Mutating a minibinder against a DnaA N-terminal domain

The target is a DnaA N-terminal domain-containing protein from Anaerolineae.

Target sequence: MNADQAWQSVLGQLQMEMPRASFDTWVRDTKPVSYKDSTLTIGVRNAYARDWLESRLAGTVNRLLLNILNSSVNVHFVVQ

Starting binder sequence: SRRFRRFLRRLRRYFRQQGLSSKKENIEFFKERAKLFEEQIKNAEGLSPEELEDLKDQLEDIKLIIEDLEEEVEEQEEEEEEQ

The two are predicted to dock like this:
């Protein structure tokens, strides 16, 4: 499974777990930028979304990616 | 909130480097998102009291983001007019 497919699976799962307003504001516009050295780098719309995701969802995202990729993955959010 | 003010302080350095157009685009984005939060808060069926309160907190944070960006746009426009 490649980074794009893994991230789409994470988005689908988060969409089911979050209020729609929260998902549309902080999560919907994210996309993978790179995957190397066990780090998945995710592009986000703005610095507010980056901070929100880091503080609220980083743990959840890491657990979802472990299940999807069967390996430990660190997630890094960057503003695009 | 006190947590949110620390959050804005950390971001201030980031936003000094952004152009005026990018700040205005973020203002419009967050104004549209505030409407989504308002609609979901009004239609609170199926939400626990905790979930509803969290949505209200996020809406207040979004309103503070809009105010912060509007202040930065105003300051930047004044600086450009002085040049």
């Amino acid at each position: 499974m490649n980074a794009d497919q893994a991230w789409q699976s994470v988005l689908g799962q988060l969409q089911m777990e979050m209020p729609r307003a929260s998902f549309d504001t902080w999560v919907r516009d994210t996309k993978p930028v790179s995957y190397k050295d066990s780090t998945l780098t995710i592009g986000v719309r703005n610095a507010y979304a980056r901070d929100w995701l880091e503080s609220r969802l980083a743990g959840t995202v890491n657990r979802l990616l472990l299940n999807i990729l069967n390996s430990s993955v660190n997630v890094h959010f960057v503003v695009q | 909130s006190r947590r949110f003010r620390r959050f804005l302080r950390r971001l201030r350095r980031y936003f000094r480097q952004q152009g005026l157009s990018s700040k205005k685009e973020n203002i419009e984005f967050f104004k549209e998102r505030a409407k989504l939060f308002e609609e979901q808060i009004k239609n609170a069926e199926g939400l626990s009291p905790e979930e509803l309160e969290d949505l209200k907190d996020q809406l207040e944070d979004i309103k503070l983001i809009i105010e912060d960006l509007e202040e930065e746009v105003e300051e930047q426009e004044e600086e450009e007019e002085e040049q």

Every structure here is a computer model, and every binding outcome is a prediction rather than a measurement.

The first candidate is F37H, in the binder's second helix, where phenylalanine rests against the target's A21, S22 and T25. Does binding survive F37H intact?

Prediction: Yes, and it improves. Histidine keeps the contact with A21 and hydrogen-bonds to T25, while the binder's L47 and E51 settle against target P19. A smaller, polar ring probably suits this partly polar patch. The candidate becomes the parent, the design that later mutations build on.

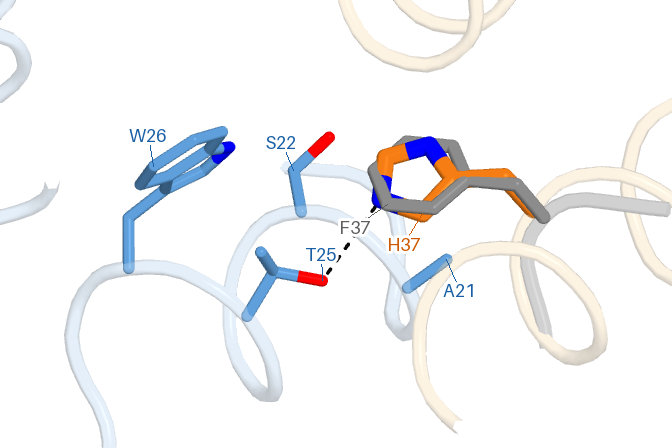
F37H beside target A21, S22, T25 and W26, with the old side chain gray, the new one orange and target residues blue. The close-ups each come from a single predicted structure, whose polar contacts are dashed; the text counts only contacts that most of the models share.

In the binder's third helix, Q58 hydrogen-bonds to target S22 and W26 and leans on W52. Does Q58E make this a weaker binder?

Prediction: No, binding is unchanged. Glutamate has nearly the same shape and can also accept hydrogen bonds, which likely explains why it keeps these contacts. The parent stays.

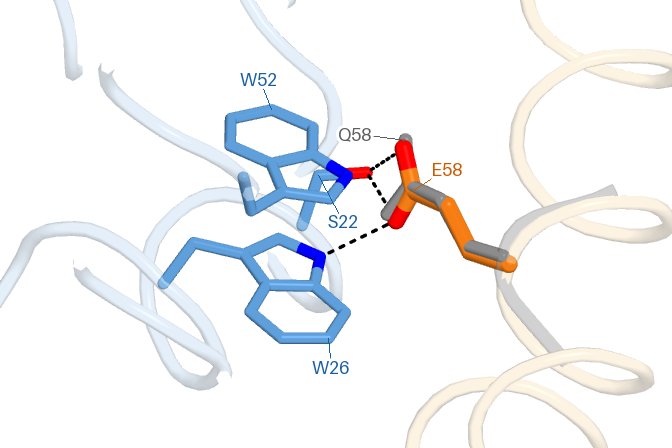
Q58E with target S22, W26 and W52.

Next come R6A and F15A in the first helix and Q18E in the following loop. Of the old residues, only F15 has a lasting contact, with target Y48. Would ordering this candidate give me a better binder?

Prediction: Yes, a better one. A6 stays clear of the target, and A15 and E18 only graze Y48, but the binder's Y14 now meets that ring as F7 leaves it. The helix may sit more comfortably, though no single mutation can take the credit. All three pass into the new parent.

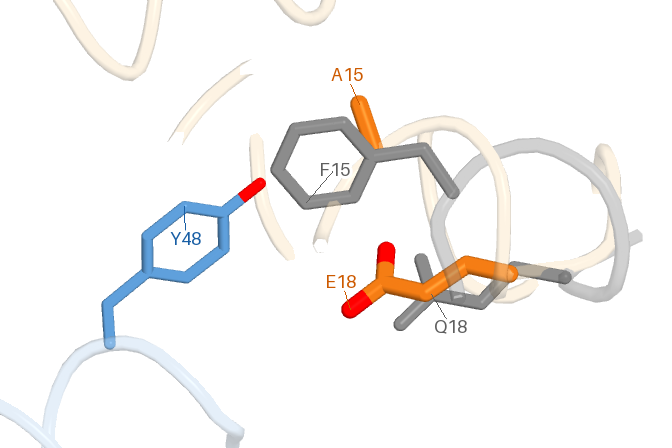
F15A and Q18E near target Y48.

Along the second helix, F29 lies against target R45, R33 touches D24 and T25 and bonds to the D24 backbone, and Q40 touches P19 and A21 and bonds to the backbone of R20 and A21. Does binding survive F29Q, R33H and Q40K intact?

Prediction: No, it weakens sharply. Q29 still reaches R45 and H33 bonds to T25, but K40 disengages and the binder's H37 loses its hydrogen bonds. Losing Q40's backbone grip is a plausible cause, though the mutations are not separated.

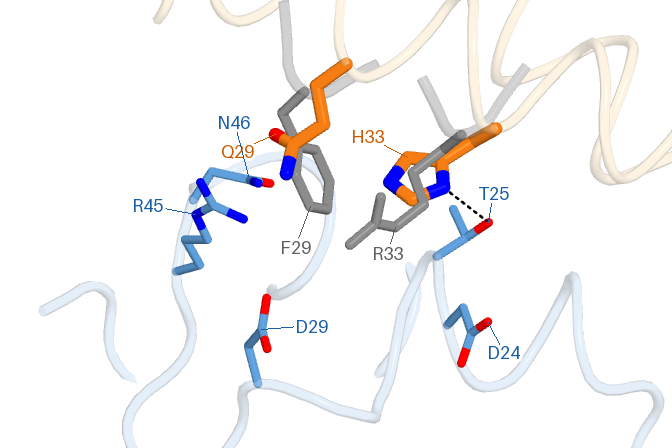
R33H and F29Q with target D24, T25, D29, R45 and N46.

F29Y adds a hydroxyl to the binder ring that meets target R45. Does it weaken binding?

Prediction: No, binding is about the same. Tyrosine holds R45 and adds hydrogen bonds to the backbone of target D24 and T25, while the binder's R33 loses some contact with D24. The new bonds may merely replace bonds to water.

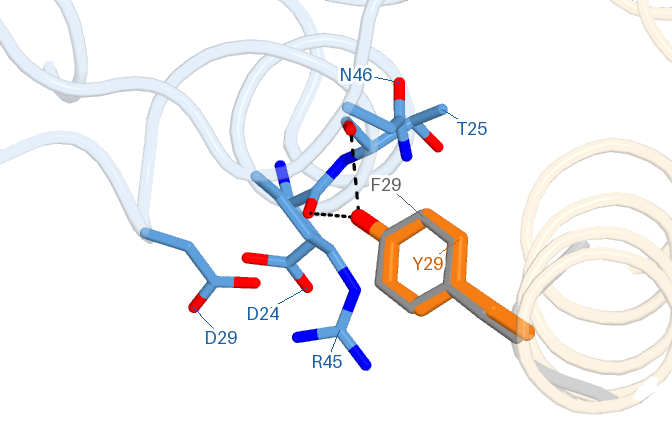
F29Y with target D24, T25 and R45.

This candidate combines F29Y and Q58E with L11V. In the parent, F29 meets target R45, Q58 meets S22, W26 and W52, and L11 meets Y48. Would ordering it give me a better binder?

Prediction: No, an equivalent one. Valine still reaches Y48, and Y29 and E58 behave as they do alone. Position 11 apparently tolerates a shorter hydrophobic side chain.

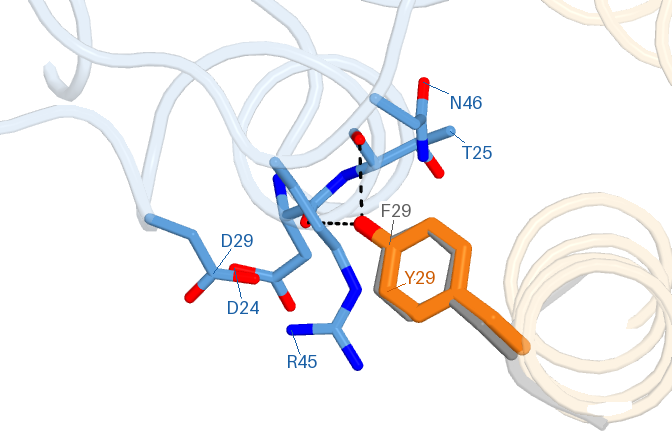
F29Y, from the combined candidate, near target D24, T25 and R45.

The binder's H37 bonds to target T25 and the A21 backbone, Q40 bonds to the R20 and A21 backbone, and L55 touches P19. Does binding survive H37W, Q40D and L55N intact?

Prediction: No, it weakens. W37 still bonds to T25, and D40 forms a salt bridge with R20. However, N55 lets go of P19, as do the binder's L47 and E51. The new charge pairing seems a poor trade for burying the proline's nonpolar ring.

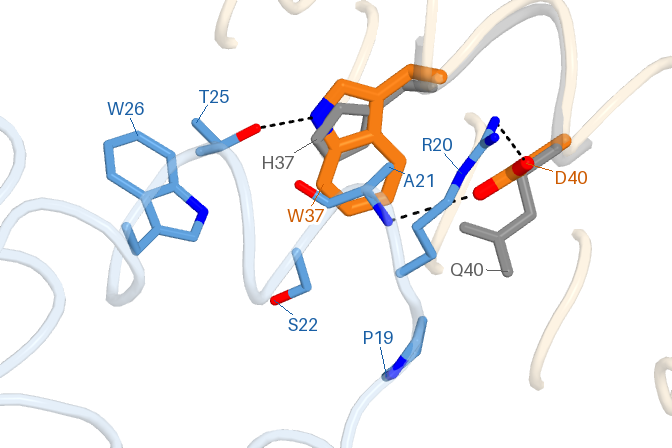
H37W and Q40D with target P19, R20, A21, S22, T25 and W26.

The binder's F30 nestles among target W26, N46 and Y48, while E51 and L55 flank P19. Do F30W, E51D and L55I make a weaker binder?

Prediction: Yes, weaker. D51 and I55 still touch the proline. W30 trades N46 for T25, and the binder's Y14 comes off Y48. The larger ring may fit this spot poorly, although the other mutations could contribute.

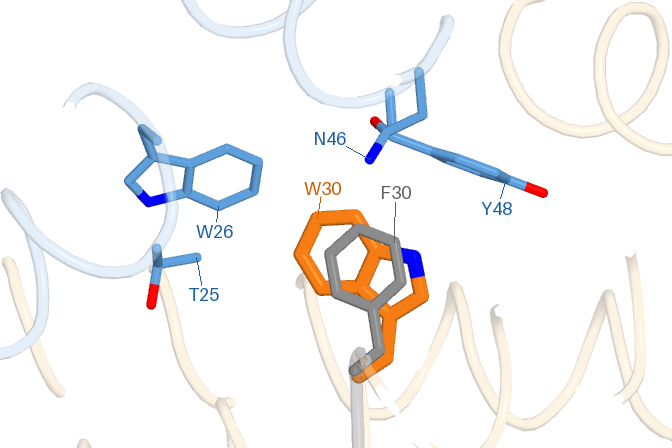
F30W among target T25, W26, N46 and Y48.

Now F29Q comes alone, replacing the binder ring that lies against target R45. Would ordering it give me a better binder?

Prediction: No, a worse one. Glutamine loses R45 and only brushes N46. Since tyrosine is tolerated here, the likely preference is for an aromatic face against the arginine.

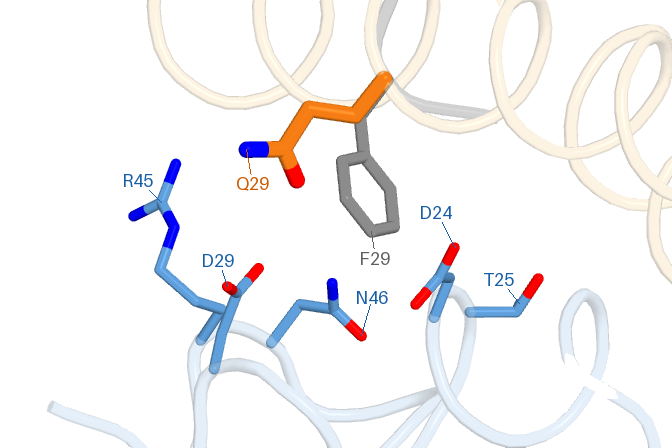
F29Q near target R45 and N46.

F29Q returns with L47I and Q58S. The parent's F29 contacts target R45, its loop residue L47 covers P19, and Q58 bonds to S22 and W26. Does binding survive these mutations intact?

Prediction: No, it weakens, and the binder shifts on the target. Q29 touches R45, but I47 leaves P19, and serine appears too short to make Q58's bonds. F29Q is already costly alone, so the others' share is uncertain.

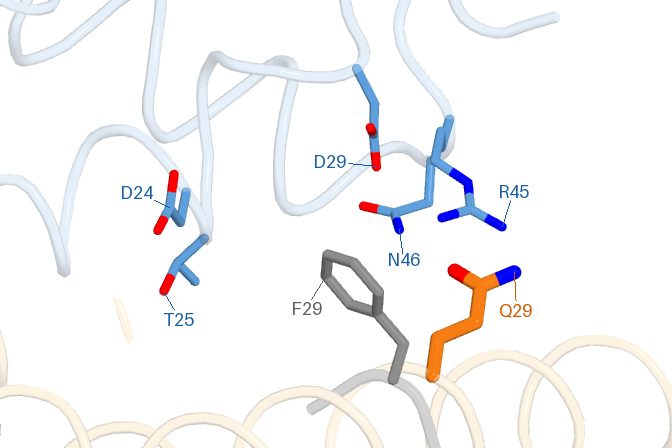
F29Q, from the combined candidate, with target D24, T25, D29, R45 and N46.

The binder's Q40 holds the target backbone at R20 and A21, E51 touches P19, and L69 touches Y48. Do Q40K, E51L and L69K weaken binding?

Prediction: Yes, greatly. K40 and L51 make only glancing contacts. K69 still reaches Y48, but the binder's Y14 loses that ring and its bond to target D51. Q40K is shared with the earlier steep drop, which casts suspicion on it: lysine cannot copy an amide's bonding and brings positive charge near target R20.

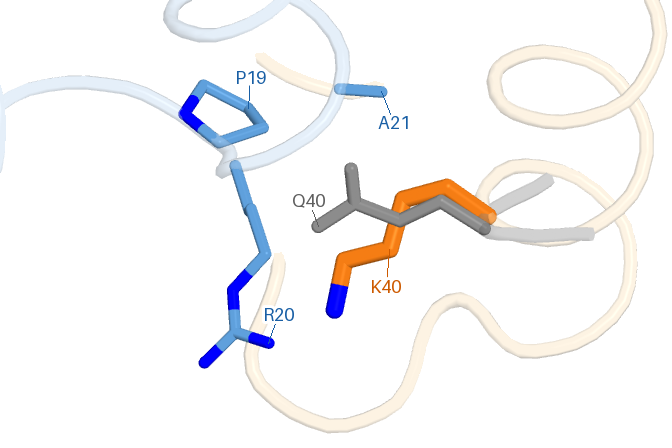
Q40K near target P19, R20 and A21.

D61, in the binder's third helix, has no lasting contact with the target. Would ordering D61M give me a better binder?

Prediction: No, an equivalent one. Methionine skims target W52 while the binder's Q58 loses contact with it, so the added hydrophobic surface seems to bring no net benefit.

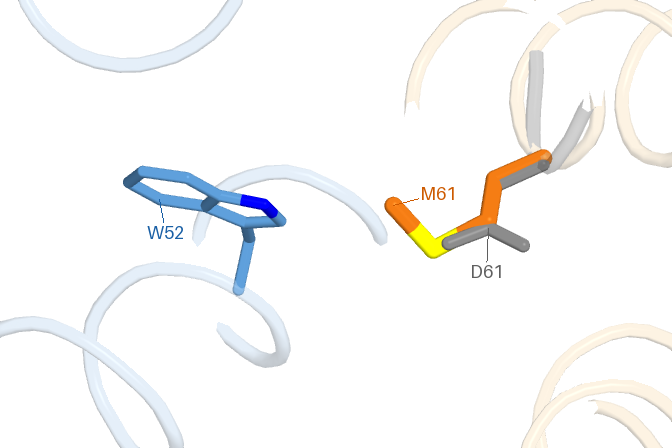
D61M beside target W52.

In the parent, R33 contacts target D24 and T25, Q58 bonds to S22 and W26, and E67 makes no regular contact. Does binding survive R33Q, Q58E and E67K intact?

Prediction: Yes, intact. Q33 bonds to T25, E58 keeps glutamine's partners, and K67 stays off the target. The binder's H37 loses its hydrogen bonds, perhaps offset by the new one from Q33.

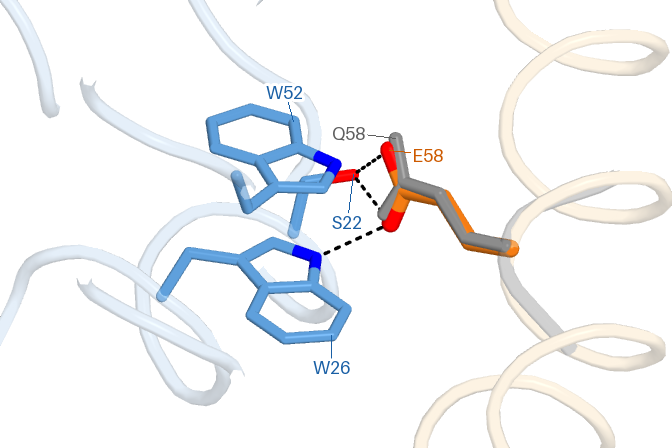
Q58E with target S22, W26 and W52.

E32K reverses a charge on the binder's second helix, at a residue that does not engage the target. Does it weaken binding?

Prediction: No, binding is unchanged. Lysine finds no target partner either, so the charge here probably matters little.

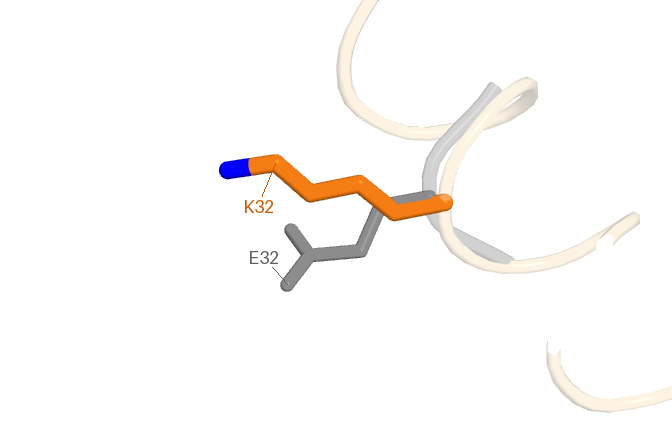
E32K, with no target residue close enough to draw.

The binder's E51 sits against target P19. Would ordering E51Q give me a better binder?

Prediction: No, an equivalent one. Glutamine keeps that contact and adds a hydrogen bond to the backbone of target E17, without apparent benefit. The negative charge looks dispensable.

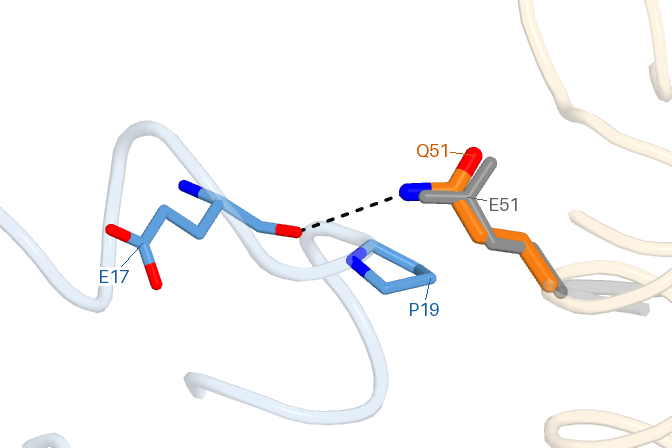
E51Q with target E17 and P19.

R33Q is now tried alone, removing the binder arginine that touches target D24 and T25 and bonds to the D24 backbone. Does binding survive intact?

Prediction: Yes, intact. Again Q33 bonds to T25 while the binder's H37 gives up its hydrogen bonds, though it still touches T25. This patch seems to accept more than one bonding arrangement.

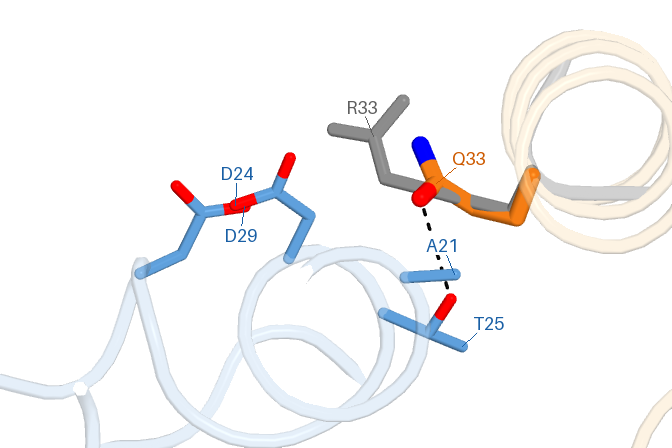
R33Q near target A21, D24, T25 and D29.

The parent's L11 touches target Y48, R33 touches D24 and T25, and H37 bonds to A21 and T25. Do L11A, R33Q and the reversion H37F make a weaker binder?

Prediction: No, binding is about the same. A11 tucks against target A47, Y48 and D51, with a backbone bond to D51, while the binder's Y14 loses contacts there. F37 rests on A21 and T25, and Q33 bonds to T25. Histidine's earlier advantage may depend on its neighbors, or A11 may compensate.

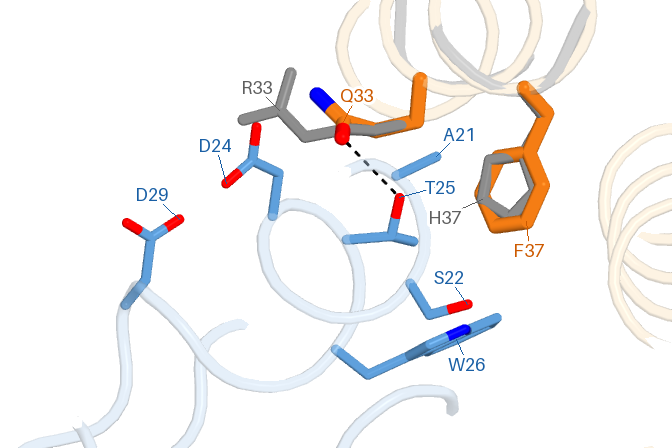
H37F and R33Q with target A21, S22, D24, T25, W26 and D29.

E51M puts a hydrophobic side chain where the binder's glutamate meets target P19. Would ordering it give me a better binder?

Prediction: No, an equivalent one. Methionine keeps the contact. Glutamate, glutamine and methionine all serve, suggesting that reach matters more here than polarity.

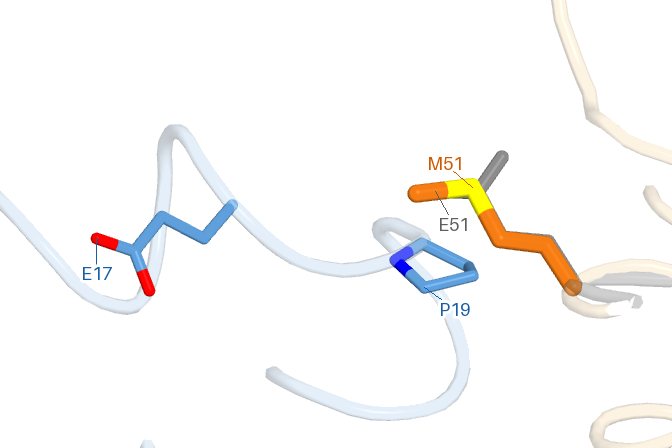
E51M with target E17 and P19.

F7, in the binder's first helix, has no consistent target contact in the parent. Does binding survive F7Y intact?

Prediction: Yes, and it improves. Tyrosine only grazes target D51. The binder's R3 no longer sits near the like-charged target R56, which could help, but the contacts do not clearly explain the gain. F7Y is kept.

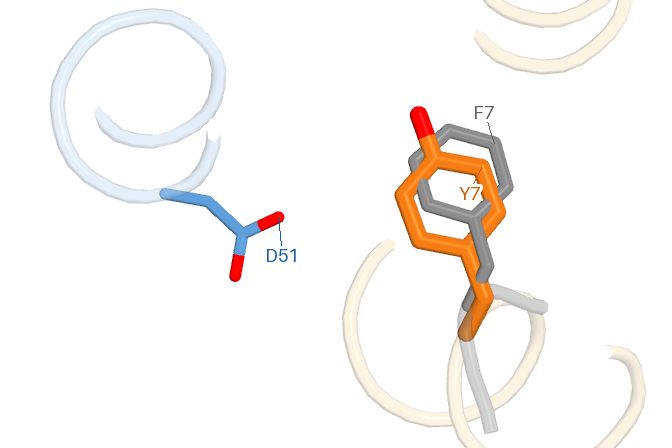
F7Y near target D51.

That candidate is the best overall, carrying R6A, F7Y, F15A, Q18E and F37H. It has a confidently modeled interface and is predicted to bind far better than the starting design.

Final binder sequence: SRRFRAYLRRLRRYARQEGLSSKKENIEFFKERAKLHEEQIKNAEGLSPEELEDLKDQLEDIKLIIEDLEEEVEEQEEEEEEQ

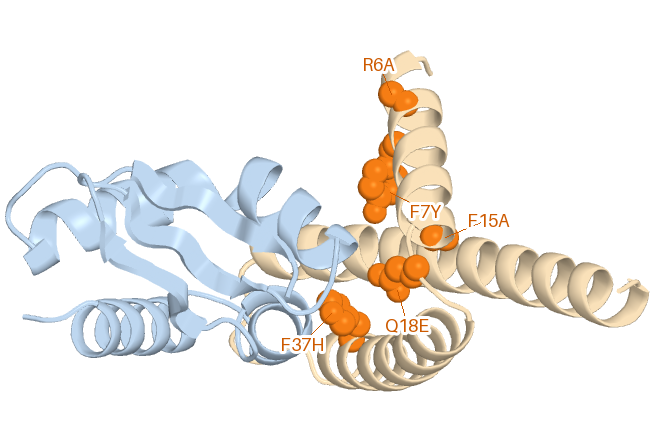
The final complex, with the target pale blue, the binder pale orange and the side chains that differ from the start as orange spheres.

What does this target want? The predictions favor nonpolar cover for its exposed rings. Binder residues L11, Y14, F30, I65 and L69 surround target Y48, F30 and I62 meet W26, and L47 and L55 cover P19 with help from a long side chain at 51. Position 11 can be smaller, and position 29 prefers phenylalanine or tyrosine against target R45.

Around those contacts, the models favor well-placed polar groups: glutamine at binder position 40 for the target's R20 and A21 backbone, histidine at 37 and arginine or glutamine at 33 near T25, and glutamine or glutamate at 58 for S22 and W26. The binder's R10 and Y14 pair with target D51, and tyrosine is preferred to phenylalanine at 7.

The predictions argue against glutamine at binder position 29. With less certainty, because these changes come only in combinations, they also disfavor replacing Q40, especially with lysine, enlarging F30, shortening Q58 or uncovering target P19. An extra hydrogen bond or salt bridge is no guarantee of better predicted binding.